Researcher: The target is a YCII-related domain-containing protein from Alphaproteobacteria: MALLVSVTRVSHIPVGPELEEFHAAHKELFGDAAGKLIFLRDPNDANQAAVVGEVHDLEKMRAISRTPEGDAMMRKFGFVEQLSYFLEDD

The starting minibinder is: QALTQEQVIEIVKNMFKSYIKEYGKDYLKAVLEQEVEEAKEEGMKNPEKLKKFLDRIYEEALKEVEEEES

Co-folded model of the target and the binder:
């Protein structure tokens, strides 16, 4: 199990009802491969966020993200481009 | 051309510095604590690891802001 920490370009960051919809869609698509994602917005750049979450199966998470369905879901909720990431291991 | 772990951490730290400068350190700390509590409520397996990561970056960011303002 690892903590994924990423910096991502976004079109927007989901809030309120949209955020609830994102969490539900993310859980449905990724299942037990990844946990809930936390958004940390850049207060001086509306198009950038840090995204943090638990990863239980990195290869499965990556595979799901690369499917047309996974990619479309993430883009619907504002993901544009992951600039980079790392995994914080125990 | 991927960023290194140190480069990603630097970006997150700069986000925290911007939060501290614009809204104050107590506001950011409350936001981060809320994020950890929400993660626990949603069933995160190791919320203490998240807390340690966020606290580490928070303290580094705060130290830099205070050094710049002194």
């Amino acid at each position: 199990m690892a903590l994924l920490v990423s910096v991502t370009r976004v079109s927007h960051i989901p809030v309120g009802p949209e955020l609830e919809e994102f969490h539900a869609a993310h859980k449905e698509l990724f299942g037990d491969a990844a946990g809930k994602l936390i958004f940390l917005r850049d207060p001086n750049d509306a198009n950038q966020a840090a995204v943090v979450g638990e990863v239980h199966d990195l290869e499965k998470m990556r595979a799901i993200s690369r499917t047309p369905e996974g990619d479309a879901m993430m883009r619907k909720f504002g993901f544009v481009e992951q600039l980079s990431y790392f995994l914080e291991d125990d | 051309q991927a960023l290194t772990q140190e480069q990603v951490i630097e970006i997150v730290k700069n986000m925290f510095k911007s939060y501290i400068k614009e809204y104050g350190k107590d506001y950011l700390k409350a936001v981060l604590e809320q994020e950890v509590e929400e993660a626990k409520e949603e069933g995160m397996k190791n919320p203490e690891k998240l807390k340690k990561f966020l606290d580490r970056i928070y303290e580094e960011a705060l130290k830099e802001v205070e050094e710049e303002e002194s």

Modeller: All structures and binding changes here come from computer prediction, with nothing measured in a lab.

Researcher: The first round is S18G, in the binder's first helix. How does it compare with the starting design, our reference?

Modeller: It ranks about the same, so the reference stays. Ser18 rests against target Pro43 and hydrogen-bonds to Asn44 in the same loop, while glycine only grazes Pro43. That hydrogen bond appears dispensable.

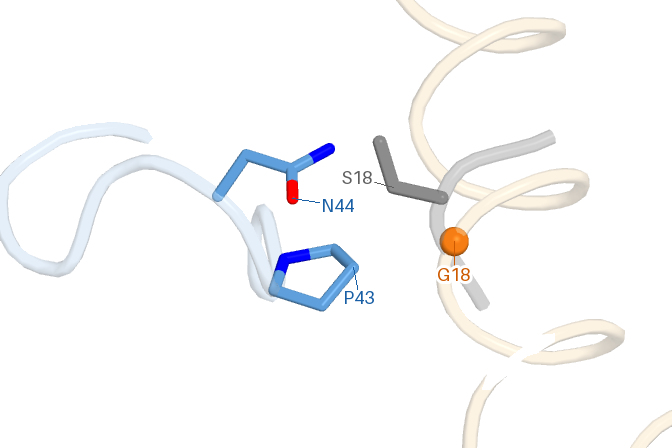
S18G beside target Pro43 and Asn44, with the old side chain in gray, the new in orange and target residues in blue. In every panel, a dashed line is a polar contact in that particular model; the text goes by what most predictions agree on, which may be fewer bonds.

Researcher: What about A2S, near the binder's N-terminus?

Modeller: It is predicted to be harmless, but brings no gain and is not kept. Alanine brushes target Ser84, and serine brushes target Leu83 instead. Neither engages the target much.

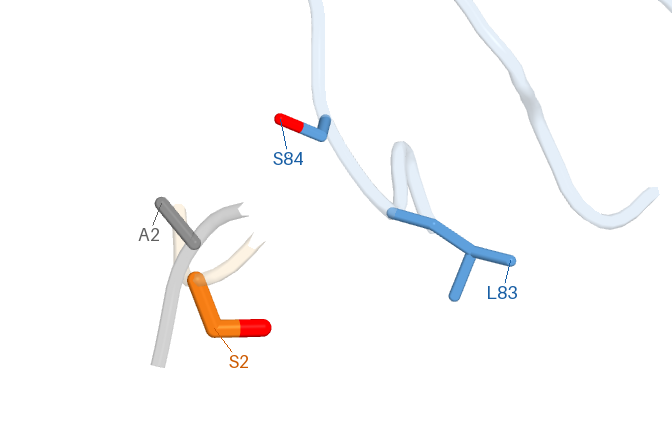
A2S with target Leu83 and Ser84.

Researcher: And V8L, in the first helix?

Modeller: The modelled interaction is essentially unchanged, and valine stays. Val8 lies against target strand residues Val5, Ser84, Tyr85 and Phe86. Leucine also reaches target Ser6 and Val7, so simply covering more surface here seems to add little.

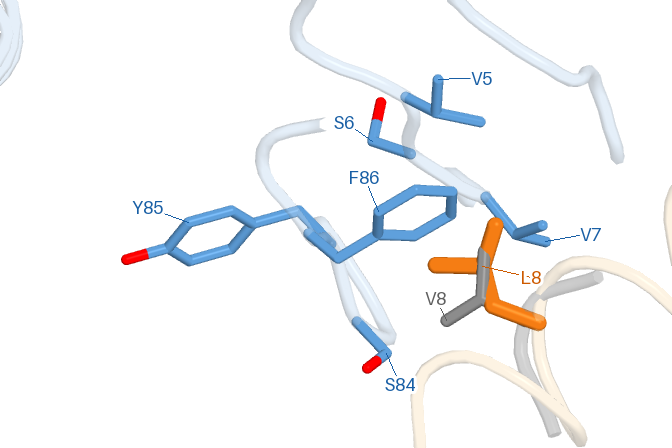
V8L among target Val5, Val7, Ser84, Tyr85 and Phe86.

Researcher: What does E35W do in the second helix?

Modeller: It ranks level with the reference and is set aside. Glu35 touches target Ile38, while tryptophan spreads over Ile38, Phe39, Leu40 and Val52, a hydrophobic patch suited to a large ring. Binder Tyr19 also gains contact with target Leu40. However, binder Asn46, Leu50 and Phe53 lose contact with target Met1, Ile38 and Leu3, respectively, so gains and losses may cancel.

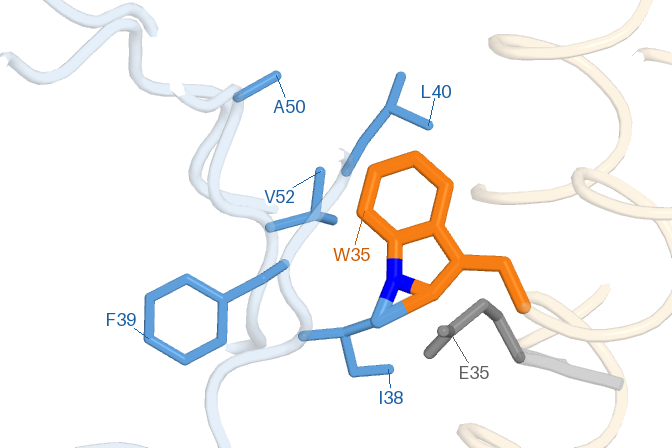
E35W with target Ile38, Phe39, Leu40 and Val52.

Researcher: How does K49G, in the third helix, fare?

Modeller: The substitution is predicted to be harmless, though it is not carried forward. Lys49 touches target Leu3 and engages the target's C-terminal end, with hydrogen bonds to the backbone of Glu88 and Asp89 and a salt bridge to Asp90. Glycine gives all that up, and binder Asn46 leaves target Met1. The contacts do not explain this tolerance, although chain ends are often mobile and bonds to them may be worth little.

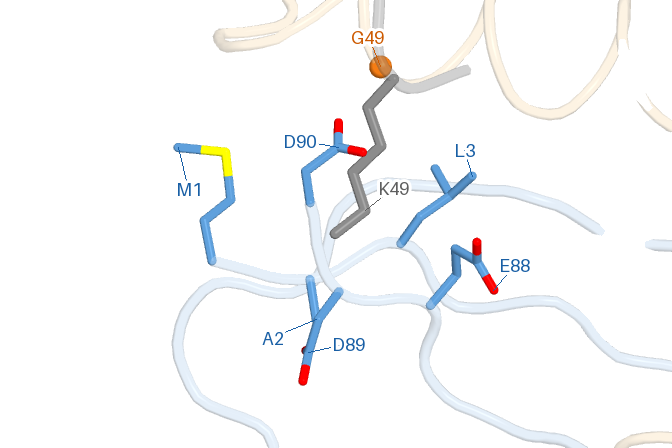
K49G with target Leu3, Glu88, Asp89 and Asp90.

Researcher: What happens with V8T, in the first helix?

Modeller: It ranks higher and becomes the reference. Threonine is about valine's size but swaps a methyl for a hydroxyl. It hydrogen-bonds to target Ser84 and sits against Val7 and Phe86, giving up target Val5 and Tyr85. The binder's N-terminus also settles in: Gln1 touches target Ser84 and hydrogen-bonds to the Tyr85 backbone, and binder Ala2 forms a backbone-to-backbone hydrogen bond with target Leu83. The gain plausibly comes from this polar pairing along the strand.

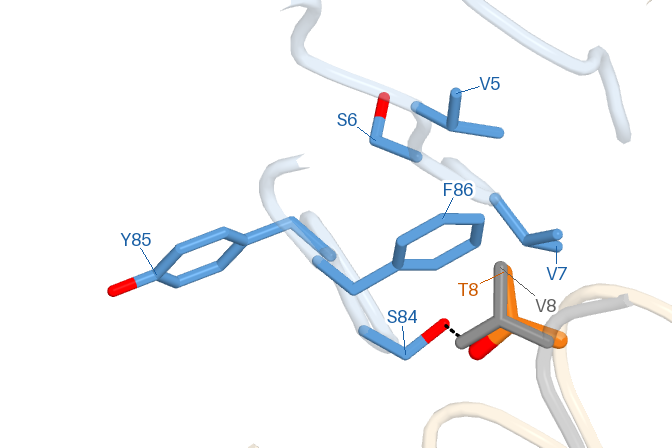
V8T among target Val5, Val7, Ser84, Tyr85 and Phe86.

Researcher: Next is L54T, in the third helix. What is the result?

Modeller: The modelled interaction gets weaker, so leucine stays. Leu54 only skims target Leu40, and threonine has no stable contact with the target. So small a loss hardly explains the drop. A smaller, polar, beta-branched residue may support the binder's own helix and core less well.

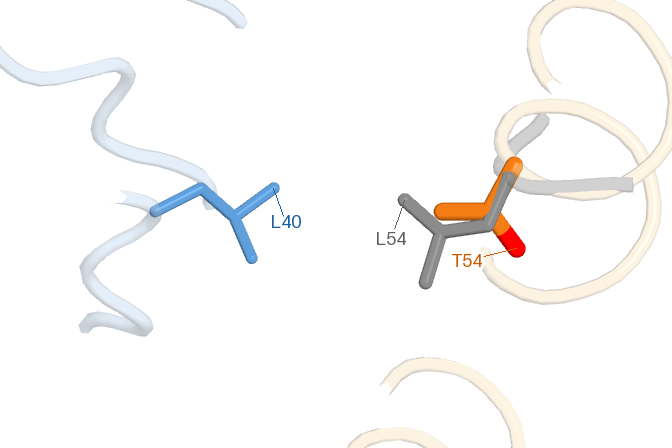
L54T near target Leu40.

Researcher: And E42Q, in the second helix?

Modeller: The ranking holds steady, and glutamate is retained. Both side chains lie against target Lys36. With glutamine in place, binder Glu38 forms a salt bridge to that lysine, which may make up for the charge removed.

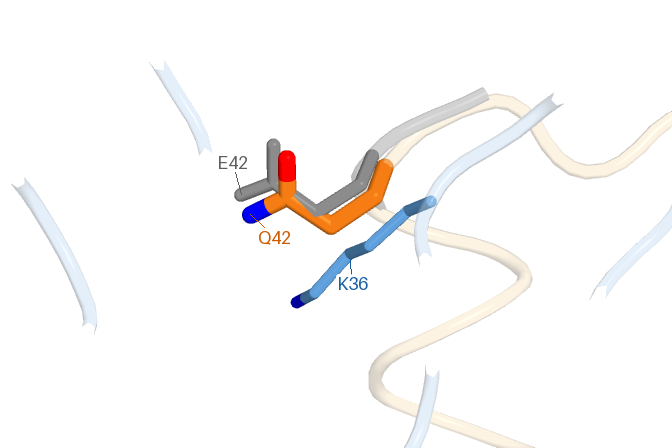
E42Q beside target Lys36.

Researcher: What comes of Y19T, in the first helix?

Modeller: It is predicted to be helpful and joins V8T in the reference. Tyr19 hydrogen-bonds to the backbone of target Arg41 and leans on Pro43, whereas threonine scarcely reaches either. Binder Gln1 also loses its hold on target Ser84 and Tyr85. These losses do not explain the gain; perhaps the bulky ring fits awkwardly beside this loop.

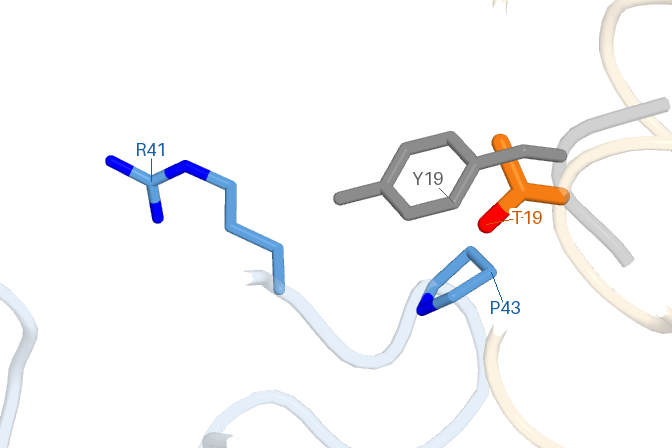
Y19T with target Arg41 and Pro43.

Researcher: How about P47A, at the start of the third helix?

Modeller: That ranks lower, and proline remains. Neither residue makes a lasting target contact, but nearby binder Lys45 loses its contact with target His56. Proline's rigid backbone may help position the preceding loop against the target.

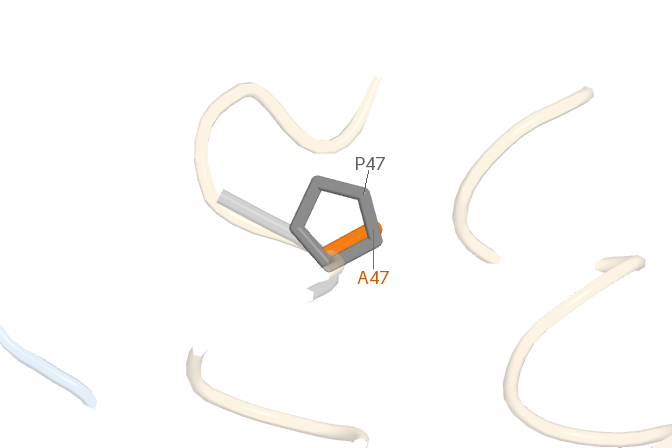
P47A, with no target residue close enough to be drawn.

Researcher: What does the round with E35F, in the second helix, show?

Modeller: The modelled interaction is neither stronger nor weaker, so Glu35 stays. Like tryptophan, phenylalanine extends beyond target Ile38 to Phe39, Leu40 and Val52. Binder Thr8 gains contact with target Val5 and Tyr85, including a hydrogen bond to the latter's backbone. Meanwhile, binder Leu3 leaves target Ser84, and binder Met15 leaves target Ala49 and Ala50. Again, a ring here seems to trade some contacts for others.

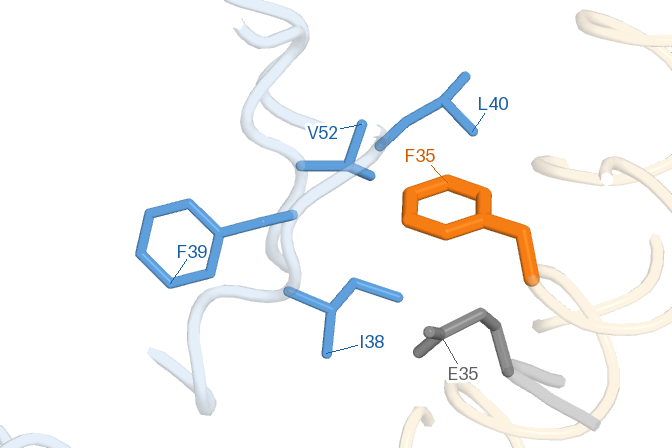
E35F with target Ile38, Phe39, Leu40 and Val52.

Researcher: And E42D, further along that helix?

Modeller: The modelled interaction gets stronger, and the reference now includes Asp42. In this round, both glutamate and aspartate touch target Lys36 and form a salt bridge with it. The visible difference is elsewhere, as binder Gln1 regains target Ser84 and Tyr85, including the hydrogen bond to the Tyr85 backbone. Since glutamine makes no difference, the shorter side chain may be what matters, but the local contacts do not show why.

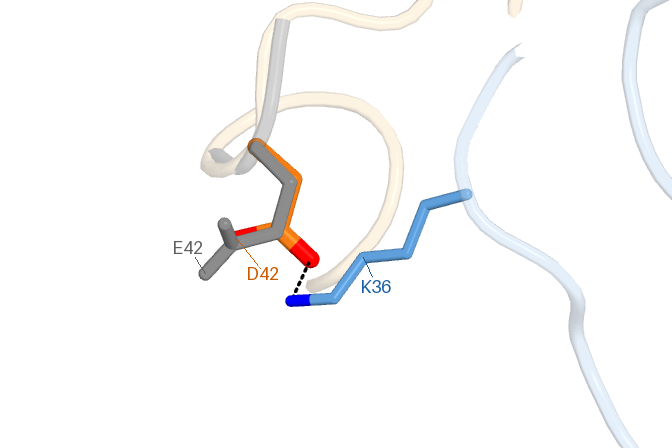
E42D beside target Lys36.

Researcher: How does E35Y, also in the second helix, compare?

Modeller: It ranks far lower and is dropped. Where glutamate touches only target Ile38, tyrosine adds Phe39 and Leu40 and hydrogen-bonds to the Phe39 backbone. Binder Leu50 loses target Ile38, and binder Gln1 loses target Ser84. Unlike the other rings, tyrosine misses target Val52, so its hydroxyl may impose a less suitable placement. The reference has also changed since those rounds, which makes that inference uncertain.

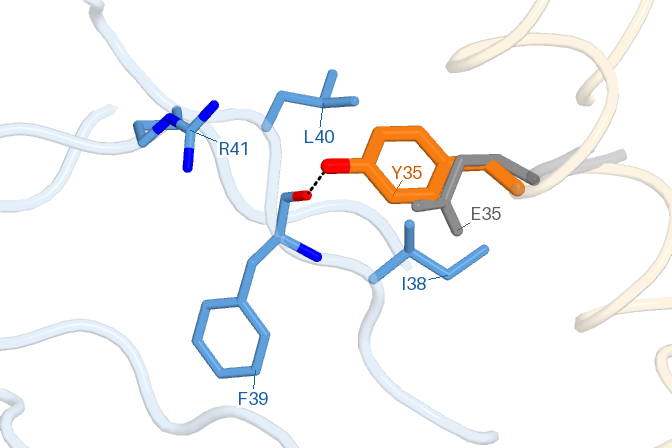
E35Y with target Ile38, Phe39, Leu40 and Arg41.

Researcher: What about K45E, in the loop between the second and third helices?

Modeller: The charge reversal is predicted to be harmless, and the reference stays as it is. Both residues hydrogen-bond to target Glu54 through their own backbone, which may explain the tolerance. Glutamate keeps contact with target His56 and adds a hydrogen bond to it, but loses target Met1 and puts a like charge near Glu54. Binder Lys49 also loses its bond to the backbone of target Asp89.

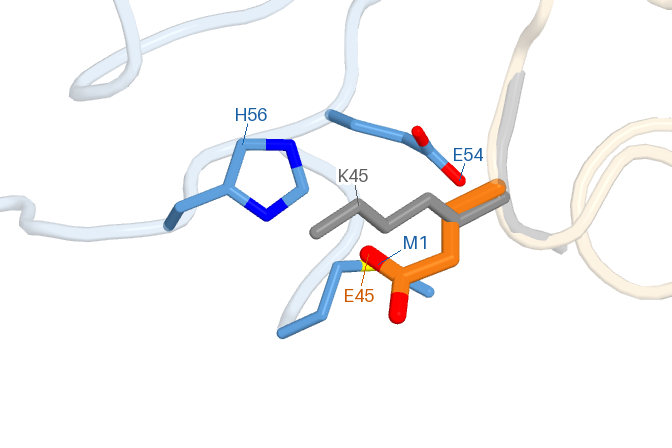
K45E with target Met1, Glu54 and His56.

Researcher: What is the effect of T8L, in the first helix?

Modeller: The modelled interaction gets much weaker, so threonine is kept. Leucine touches target Ser6, Val7, Ser84, Tyr85 and Phe86, but its side chain cannot replace threonine's hydrogen bond to Ser84. Binder Gln1 comes away from target Ser84 and Tyr85, although the backbone of binder Leu3 gains a bond to that serine. Leucine ties with valine earlier and both trail threonine, which suggests that the hydroxyl matters more than bulk.

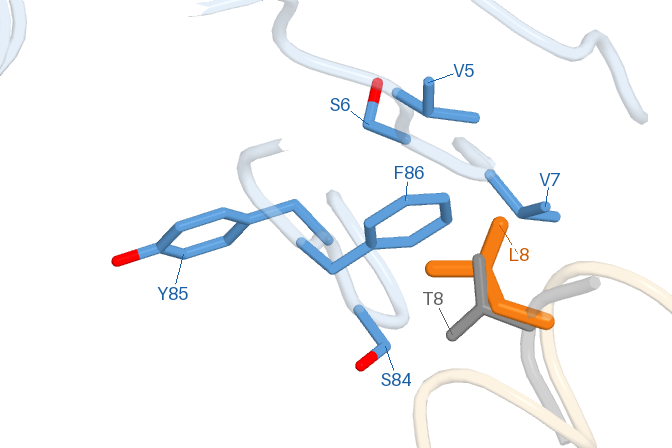
T8L among target Ser6, Val7, Ser84, Tyr85 and Phe86.

Researcher: And Q5S, in the same helix?

Modeller: It is predicted to be harmful and is not adopted. Both residues contact target Phe86, though serine offers the ring less surface. Binder Gln1 also loses its contact with target Ser84 and its bond to the Tyr85 backbone. The longer glutamine may steady this end of the binder, but Y19T ranks higher despite similar losses, so Gln1 alone is an incomplete explanation.

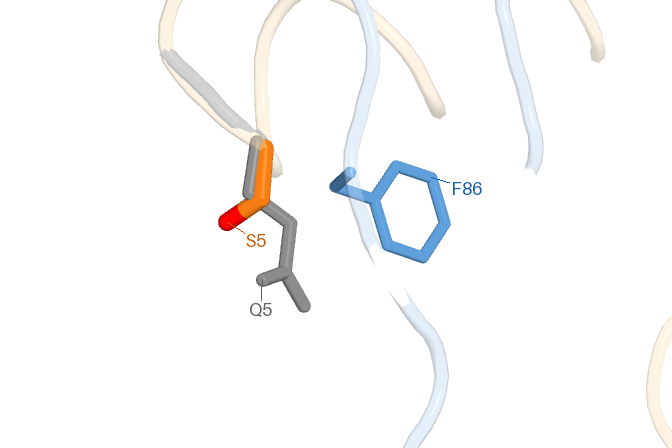
Q5S beside target Phe86.

Researcher: Which design is best overall?

Modeller: The one carrying V8T, Y19T and E42D ranks far higher than the start, and its interface is predicted with confidence. Its sequence is: QALTQEQTIEIVKNMFKSTIKEYGKDYLKAVLEQEVEEAKEDGMKNPEKLKKFLDRIYEEALKEVEEEES

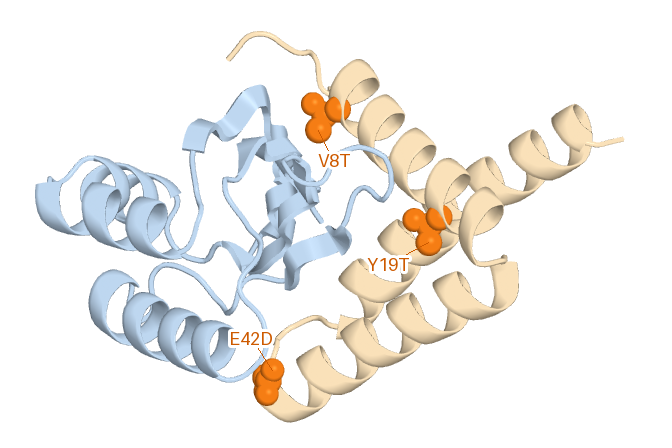
The final complex, with the target in pale blue, the binder in pale orange and the side chains changed by V8T, Y19T and E42D as orange spheres.

Researcher: What does this target want from a binder?

Modeller: The predictions favor hydrophobic cover over the target's strands, with well-placed polar partners. Binder Ile9 and Phe53 meet target Phe86, while binder Ile11, Met15, Phe16 and Leu50 meet target Val7, Ala50, Leu40 and Ile38, respectively. None of these is substituted, so their importance is inferred from the structure alone.

The clearest preferences are threonine at binder position 8, hydrogen-bonding to target Ser84, aspartate at 42, pairing with target Lys36, and threonine over tyrosine at 19. The predictions also favor keeping binder Gln5 against target Phe86, and keeping binder Pro47 and Leu54, which probably support its shape. Binder positions 2, 18, 45 and 49 tolerate the substitutions tried. Leucine at 8 and tyrosine at 35 are best avoided, and the other rings tried at 35 add local contact without improving predicted binding.